# Minibinder variants against a DUF2958 domain-containing protein

The target is a DUF2958 domain-containing protein from Arcobacteraceae.

Target sequence: MSLIPKDIVNKIPNLYETENEEEKICYVKLFLPNSNWTWYIIEIDKQDNNTCFGFVDGLDQELGYFTLRELENLKGLFGLKVELDTSFKPTKLSKIRGELENDI

Starting binder: PPGAYLVNHNGKPHLLYKMTKKEYLRLAKEYRDSLSSEEDLEEFEEDLENTRYLDEDGNIVDLDDVEDDDTIVAVLLEPDDDIEEIAEEFRKLQ

Predicted structure:
Amino acid sequence: MSLIPKDIVNKIPNLYETENEEEKICYVKLFLPNSNWTWYIIEIDKQDNNTCFGFVDGLDQELGYFTLRELENLKGLFGLKVELDTSFKPTKLSKIRGELENDI
Amino acid sequence: PPGAYLVNHNGKPHLLYKMTKKEYLRLAKEYRDSLSSEEDLEEFEEDLENTRYLDEDGNIVDLDDVEDDDTIVAVLLEPDDDIEEIAEEFRKLQ
């Protein structure tokens, strides 16, 4: 089963659609339980529904590209896998970055 | 508390879990005790056989040689994975 329902994918901008926007929106939060790894999706390639541009909070906090297939294929320790945060609502990237900076 | 590292090897990410040996064994037991099907138990045992361990410095270790309170880094390998290369990538993160 795919990580992201199609109705959620439909709400995410296509790749490069937000490049000129001052305020980027993270539409989806994916996470690996028992870890600090979190992926926020800002854009997804509508041709493959796989390639994402987003914000990755792991060892560093960086914008970058990743694929849903890479995340689906991650095997966590003892059966853990990447999960969709179903309580997450579309959130400004600047708010997410601000919350992480205050965790010092 | 346990942490996770993500390292790329063979064109795909691998998860490396850092925790004490004691905590690792506890998590493994709790997970195993939650399984009821023979298929799930076989997969668990297979995953254990394919798991490798590093110490905090990124040296490959045998779990039996580690003290309960000492920290390990656990990584589940797939068939073409090279533990020496994964350890090298882990050491770069330190």

All structures and binding effects described here are computed predictions, not measurements.

## The binder's first two helices

Round 1. What does the mutation p.Leu27Tyr do in helix 1 of the binder?

Result: The modelled interaction is about as strong as before, so the starting binder remains the working design. Both side chains rest against target Phe78. Binder Ala4 loses its backbone hydrogen bond to target Trp37, at no evident cost.

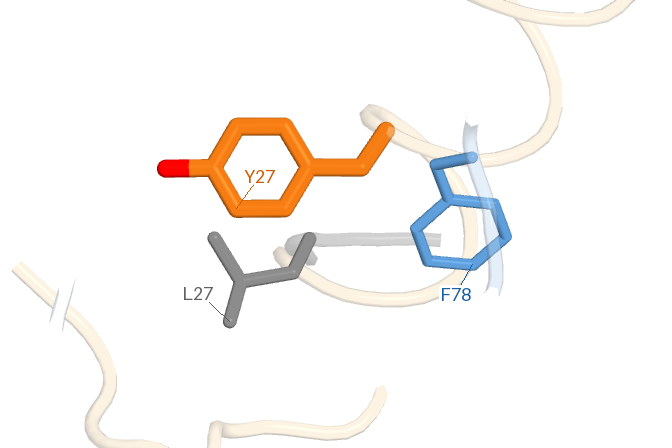
Mutation p.Leu27Tyr beside target Phe78, with the old side chain gray, the new one orange and the target blue. Only one of the repeated predictions is pictured each time, with dashes for its possible hydrogen bonds; a bond that most other predictions lack is treated as absent in the text.

Round 2. Does p.Glu39Asp, in helix 2, make a difference?

Result: Predicted strength holds level, and the mutation is dropped. The side chain shortens but stays acidic, and neither version keeps in contact with the target.

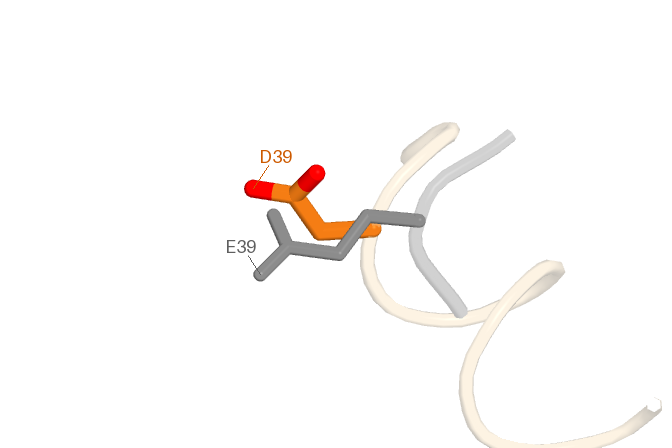
Mutation p.Glu39Asp, with no target residue near enough to draw.

## The binder's strands

Round 3. What follows from p.Gly3Ile in strand 1?

Result: The modelled interaction gets much stronger, and this becomes the working design. Glycine has no lasting contact, whereas isoleucine grazes target Asn36 and Leu59. Binder Pro2 gains target Asn34, binder Asp47 gains target Phe78, binder Tyr31 trades target Gly79 for Leu80, and binder Leu93 leaves target Leu59. With so little direct contact, isoleucine may act by steadying the strand, as beta-branched residues often do.

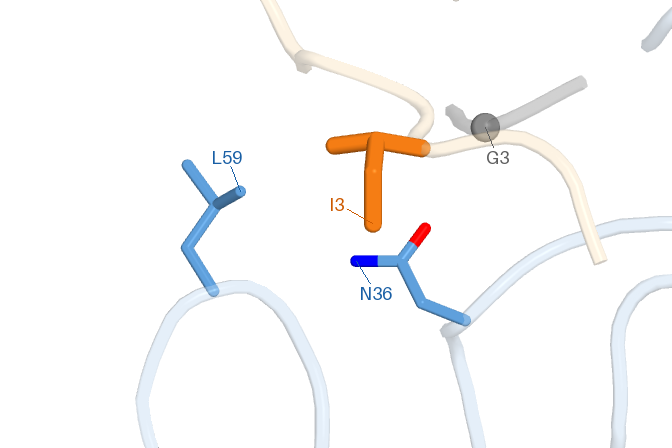
Mutation p.Gly3Ile with target Asn36 and Leu59.

Round 4. How do p.Ala4Ile and p.Leu6Val fare together in strand 1?

Result: Predicted binding is much weaker, and neither is kept. Ile4 lies against target Ser35 and Trp37 and retains alanine's backbone hydrogen bond to Trp37, but not that to target Asn36. Val6, like leucine, meets Trp37. Binder Pro2, Tyr31 and Asp47 lose their round 3 gains. Crowding at position 4 is plausible, but either mutation could be responsible.

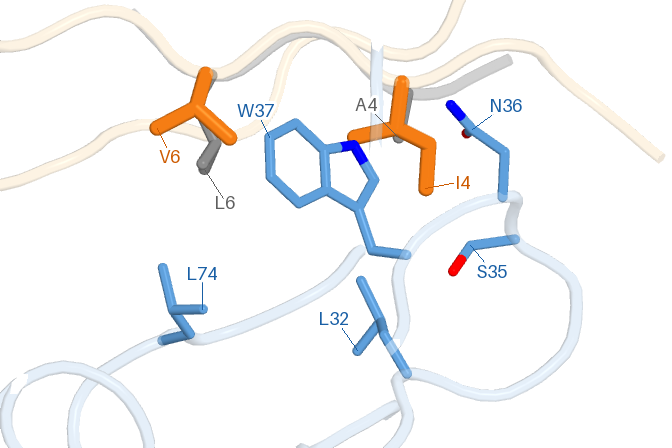
Mutations p.Ala4Ile and p.Leu6Val with target Leu32, Ser35, Asn36, Trp37 and Leu74.

Round 5. What happens with p.Tyr17Arg in strand 2?

Result: The modelled interaction weakens sharply, so tyrosine stays. It lies against target Gly76 and Leu77 and hydrogen-bonds to the latter's backbone. The arginine variant cannot be placed reliably, so a need for the aromatic ring is only an inference.

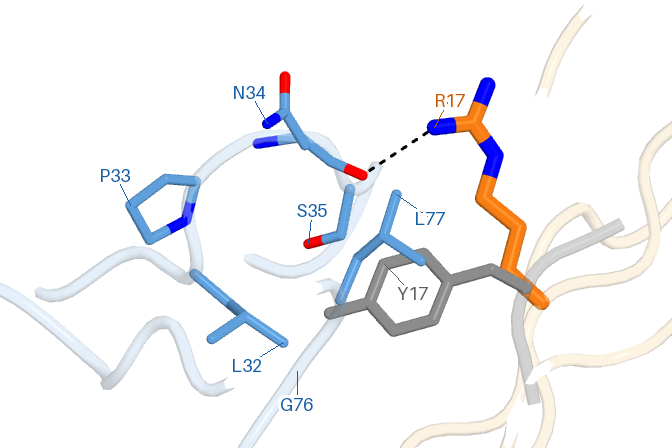
Mutation p.Tyr17Arg with target Leu32 to Ser35, Gly76 and Leu77.

Round 6. What about p.Pro1Thr in the N-terminal loop with p.Leu15Arg in strand 2?

Result: A much weaker modelled interaction rules out the pair. In the working design, Pro1 touches target Ser35, and Leu15 meets target Leu32 and Leu74. The variant's placement is too uncertain to show what replaces these contacts.

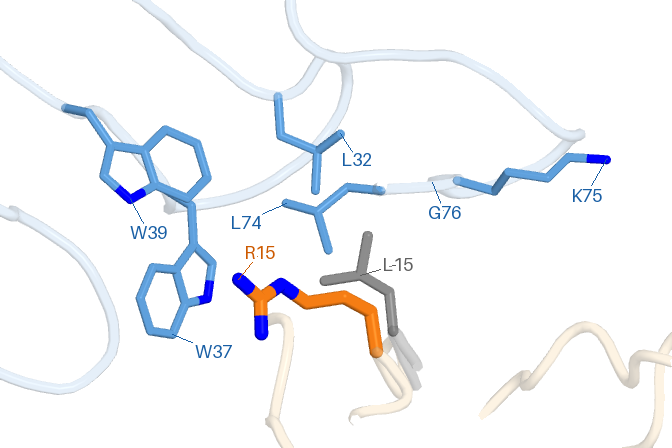
Mutation p.Leu15Arg with target Leu32, Trp37, Trp39 and Leu74 to Gly76.

Round 7. What does p.Leu15Arg do alone?

Result: Predicted binding is again much weaker, and leucine stays. Arginine keeps target Leu74 but loses target Leu32, while binder Met19 gains target Leu77. This mutation suffices for a large loss, probably because it brings a charge into a hydrophobic patch.

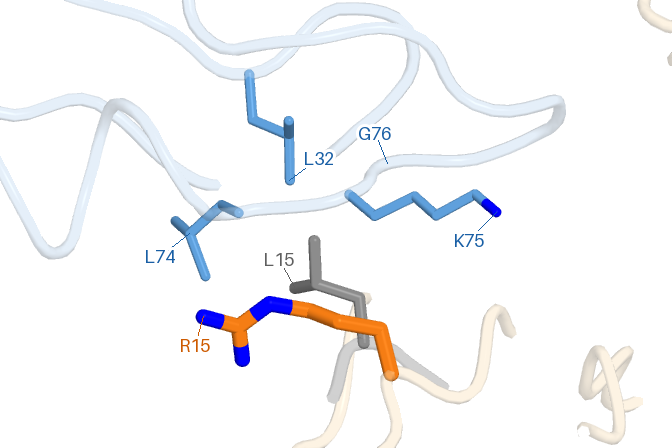
Mutation p.Leu15Arg with target Leu32, Leu74, Lys75 and Gly76.

Round 8. How does p.Ala4Leu in strand 1 combine with p.Leu48Trp in helix 2?

Result: The modelled interaction gets weaker, and both are dropped. Leu4 touches target Ser35 and keeps the backbone bond to target Trp37, but loses that to Asn36. Trp48 gives up leucine's contact with target Phe78. Binder Pro2, Tyr31 and Asp47 lose their round 3 gains, while contacts form elsewhere with target Leu74, Gly79 and Leu80. The two mutations' effects cannot be separated.

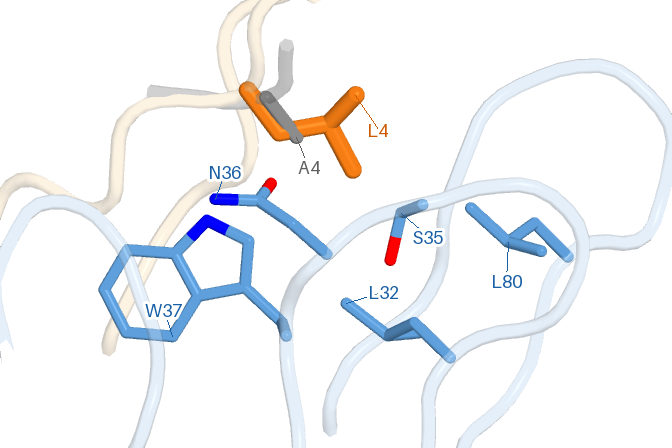
Mutation p.Ala4Leu with target Leu32, Ser35, Asn36, Trp37 and Leu80.

Round 9. What is the effect of p.Leu15Gln in strand 2?

Result: Predicted strength falls steeply, and the mutation is set aside. Glutamine keeps target Leu32 but loses Leu74, although binder Tyr17 and Met19 gain target Ser35 and Leu77, respectively. Even an uncharged polar group seems ill suited to this patch.

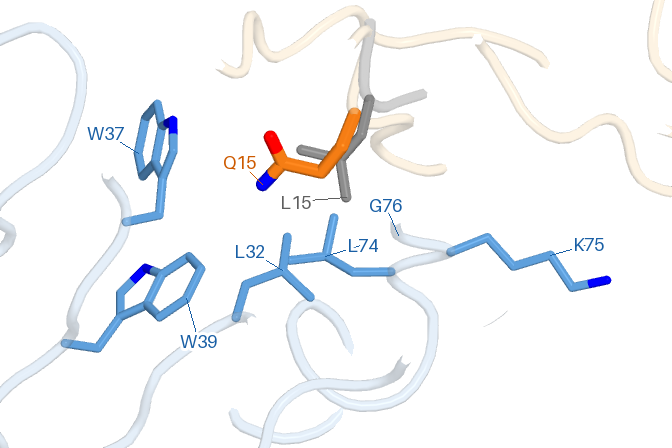
Mutation p.Leu15Gln with target Leu32, Trp37, Trp39 and Leu74 to Gly76.

## Around target Phe78

Round 10. Does p.Ala28Lys, in helix 1, change anything?

Result: The modelled interaction is essentially unchanged, so alanine stays. Lysine also touches target Phe78, perhaps through its hydrocarbon stem, while binder Asp47 loses contact with that ring.

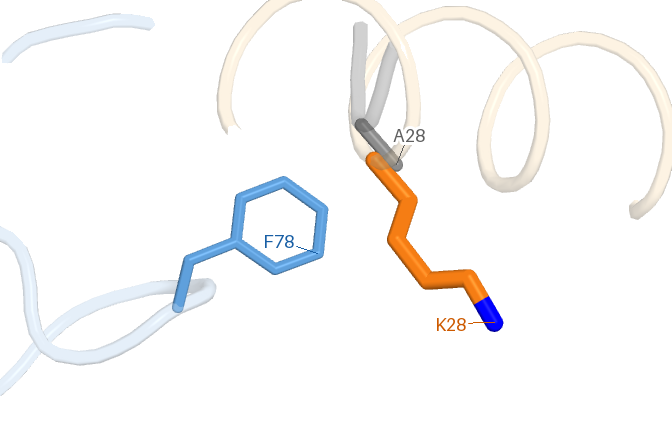
Mutation p.Ala28Lys beside target Phe78.

Round 11. What comes of p.Leu15Asp in strand 2 with p.Asp47Trp in helix 2?

Result: The pair greatly weakens the modelled interaction and is discarded. Asp15 holds neither target Leu32 nor Leu74. Trp47 keeps target Phe78 and adds Leu77, but forfeits aspartate's salt bridge to target Lys75. The binder shifts, and its Leu76 also leaves Lys75. Both the charge at position 15 and the missing salt bridge may contribute.

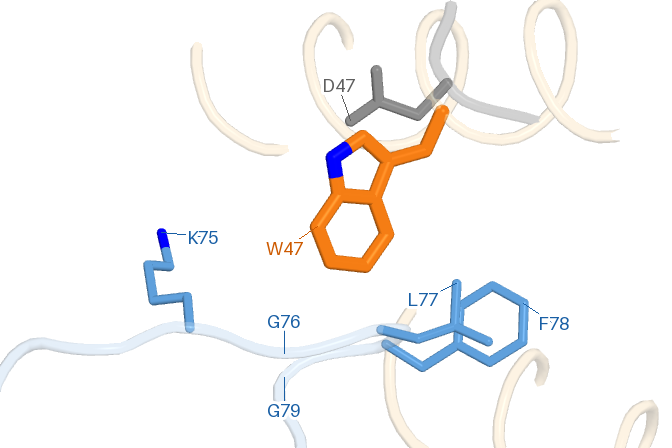
Mutation p.Asp47Trp with target Lys75 to Gly79, the old binder overlaid on the new pose.

Round 12. How do p.Pro2His in the N-terminal loop and p.Phe44Ile in helix 2 fare?

Result: Predicted binding weakens, and neither is kept. Where proline rests on target Asn34, histidine hydrogen-bonds to the backbone of target Asn34 and Asn36. Ile44 only brushes target Phe78, while binder Ala74 gains target Leu77. Losing the packing between two phenylalanine rings may outweigh the new bonds, though neither mutation is tested alone.

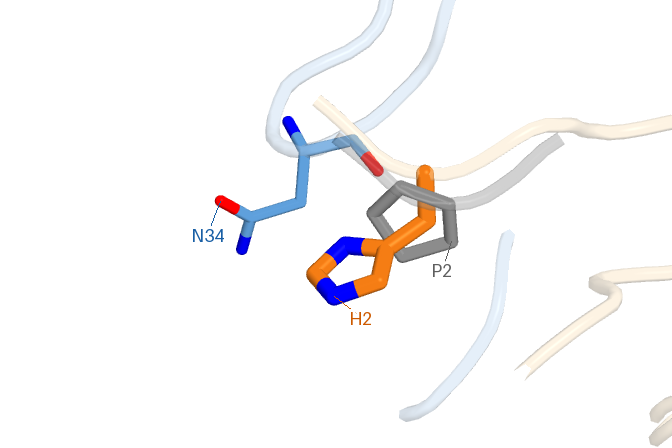
Mutation p.Pro2His beside target Asn34.

## The strands and their surroundings

Round 13. What do p.Asn8Arg in strand 1 and p.Leu15Ala in strand 2 do together?

Result: The modelled interaction gets much stronger, and both enter the working design. Arg8 forms a salt bridge with target Glu70, where asparagine has no steady partner. Ala15 replaces leucine's packing with light touches on target Leu32, Leu74, Lys75 and Gly76. Binder Leu6 gains target Trp39 and Leu74, and binder Tyr17 gains target Leu32. A small nonpolar residue may let these neighbours settle closer, but this round cannot divide the credit.

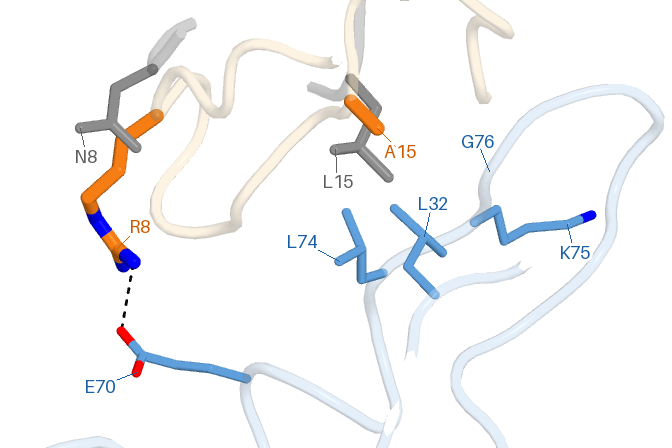
Mutations p.Leu15Ala and p.Asn8Arg with target Leu32, Glu70 and Leu74 to Gly76.

Round 14. What follows from p.Met19Glu in strand 2 with p.Leu76Tyr in strand 4?

Result: Predicted binding becomes far weaker, so both are dropped. Glu19 loses methionine's contact with target Leu77, while Tyr76, like leucine, meets target Lys75. Binder Tyr17 loses target Leu32 and Asn34. Charge at position 19, bulk at 76, or both could be the cause.

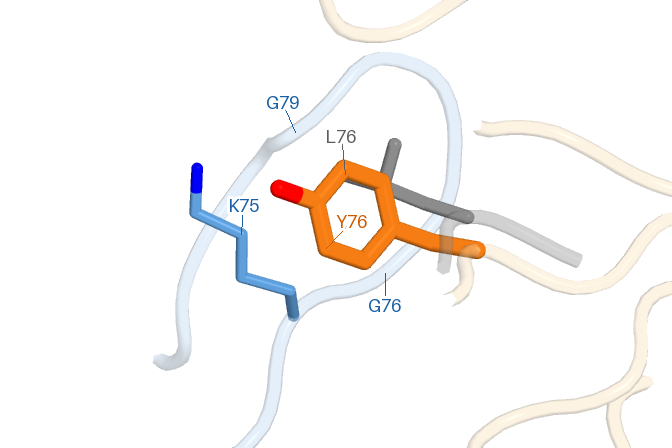
Mutation p.Leu76Tyr with target Lys75, Gly76 and Gly79.

Round 15. What happens with p.Tyr5Phe and p.Arg8Asn in strand 1?

Result: Modelled strength hardly moves, and the working design stands. Either ring at position 5 rests on target Leu59, while Asn8 loses the salt bridge to target Glu70. This points to binder Ala15 as the main source of the round 13 gain, unless Phe5 offsets a loss.

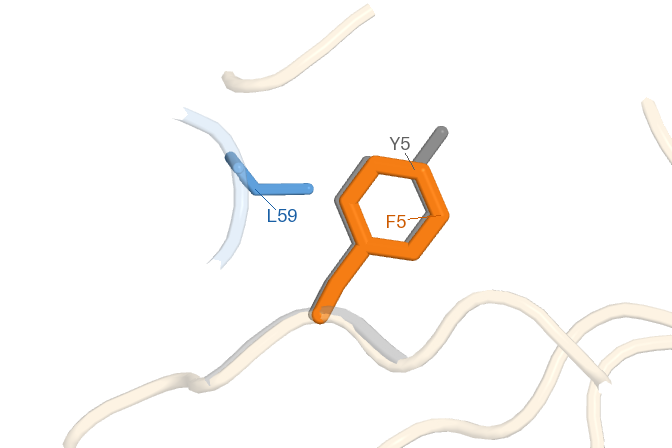
Mutation p.Tyr5Phe beside target Leu59.

Round 16. How do p.Ala4Lys in strand 1 and p.Glu78Lys in a loop fare?

Result: The modelled interaction is far weaker, and the pair is set aside. In the working design, Ala4 makes backbone hydrogen bonds to target Asn36 and Trp37, and Glu78 skims target Asn73 and Lys75. The variant has no dependable placement, so contacts cannot explain the loss.

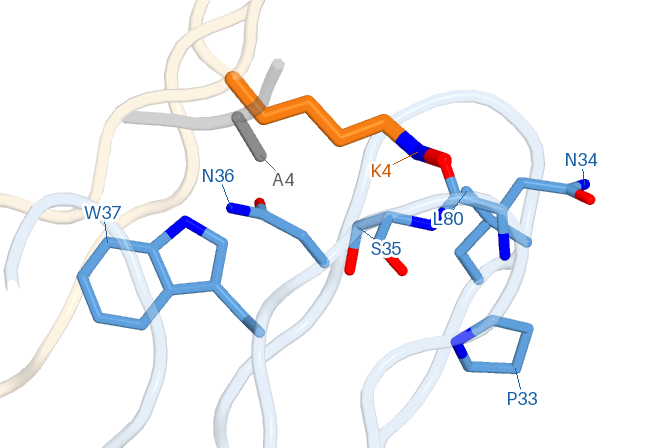
Mutation p.Ala4Lys with target Pro33 to Trp37 and Leu80.

Round 17. What does p.Pro13Leu do in strand 2?

Result: Predicted binding stays about level, and proline is retained. Proline touches target Glu70 and Leu74, and leucine only Glu70, suggesting some tolerance here.

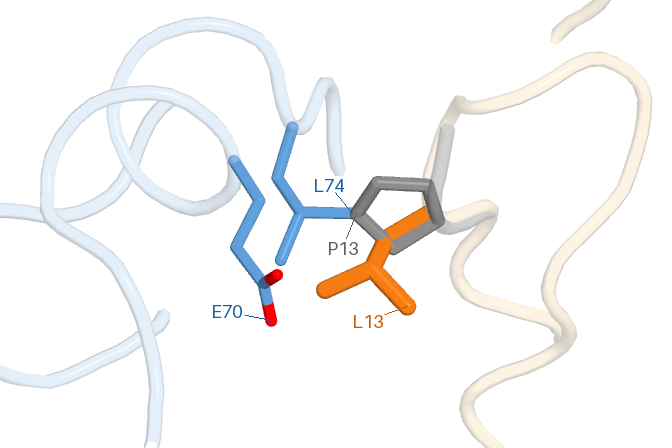
Mutation p.Pro13Leu with target Glu70 and Leu74.

Round 18. What comes of p.Pro2Ile in the N-terminal loop with p.Leu27Phe in helix 1?

Result: The modelled interaction is much the same, and neither is kept. Ile2 still touches target Asn34 and adds backbone hydrogen bonds to it and Asn36. Phe27 keeps target Phe78 and adds Asn34 and Leu80. Binder Ala74 and Glu78 gain target Leu77 and Lys75, respectively. However, binder Tyr17 loses target Leu32, Asn34 and a hydrogen bond to the Pro33 backbone, so gains and losses may cancel.

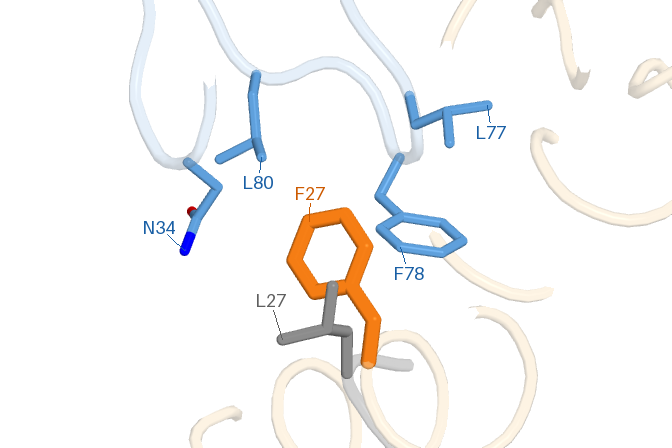
Mutation p.Leu27Phe with target Asn34, Leu77, Phe78 and Leu80.

## The whole interface

The best design comes from round 13 and carries p.Gly3Ile, p.Asn8Arg and p.Leu15Ala. Its interface is predicted with confidence, and its modelled interaction is much stronger than the starting binder's.

Best sequence: PPIAYLVRHNGKPHALYKMTKKEYLRLAKEYRDSLSSEEDLEEFEEDLENTRYLDEDGNIVDLDDVEDDDTIVAVLLEPDDDIEEIAEEFRKLQ

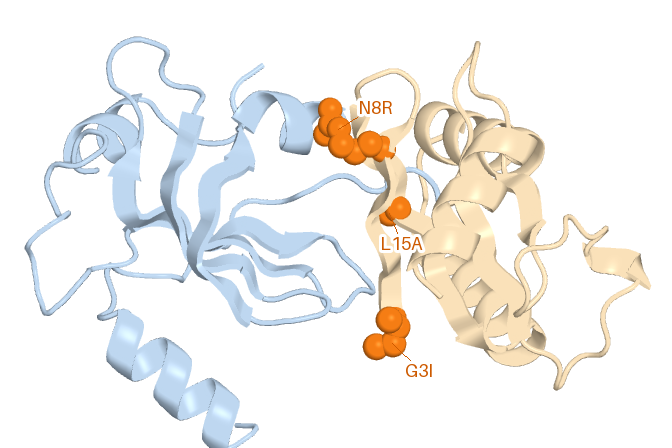
The whole complex, with the target pale blue, the binder pale orange and side chains that differ from the start as orange spheres.

The predictions favor a binder strand whose backbone bonds to target Asn36 and Trp37, with isoleucine over glycine at position 3 and alanine at 4. Alongside, an aromatic ring at 5 meets target Leu59, and binder Leu6 meets target Trp37, Trp39 and Leu74. In strand 2, they favor a small nonpolar residue at 15 and tyrosine at 17, with Met19 against target Leu77. Target Phe78 is surrounded by mostly hydrophobic binder residues: Tyr24, Leu27, Ala28, Tyr31, Phe44 and Leu48, plus Asp47. Positions 27 and 28 tolerate change, and the salt bridge from binder Arg8 appears optional.

The predictions argue against polar or charged side chains at binder position 15 and arginine at 17. Less certainly, because these come only from paired mutations, they disfavor bulk at 4, an acid at 19 and loss of the aromatic ring at 44.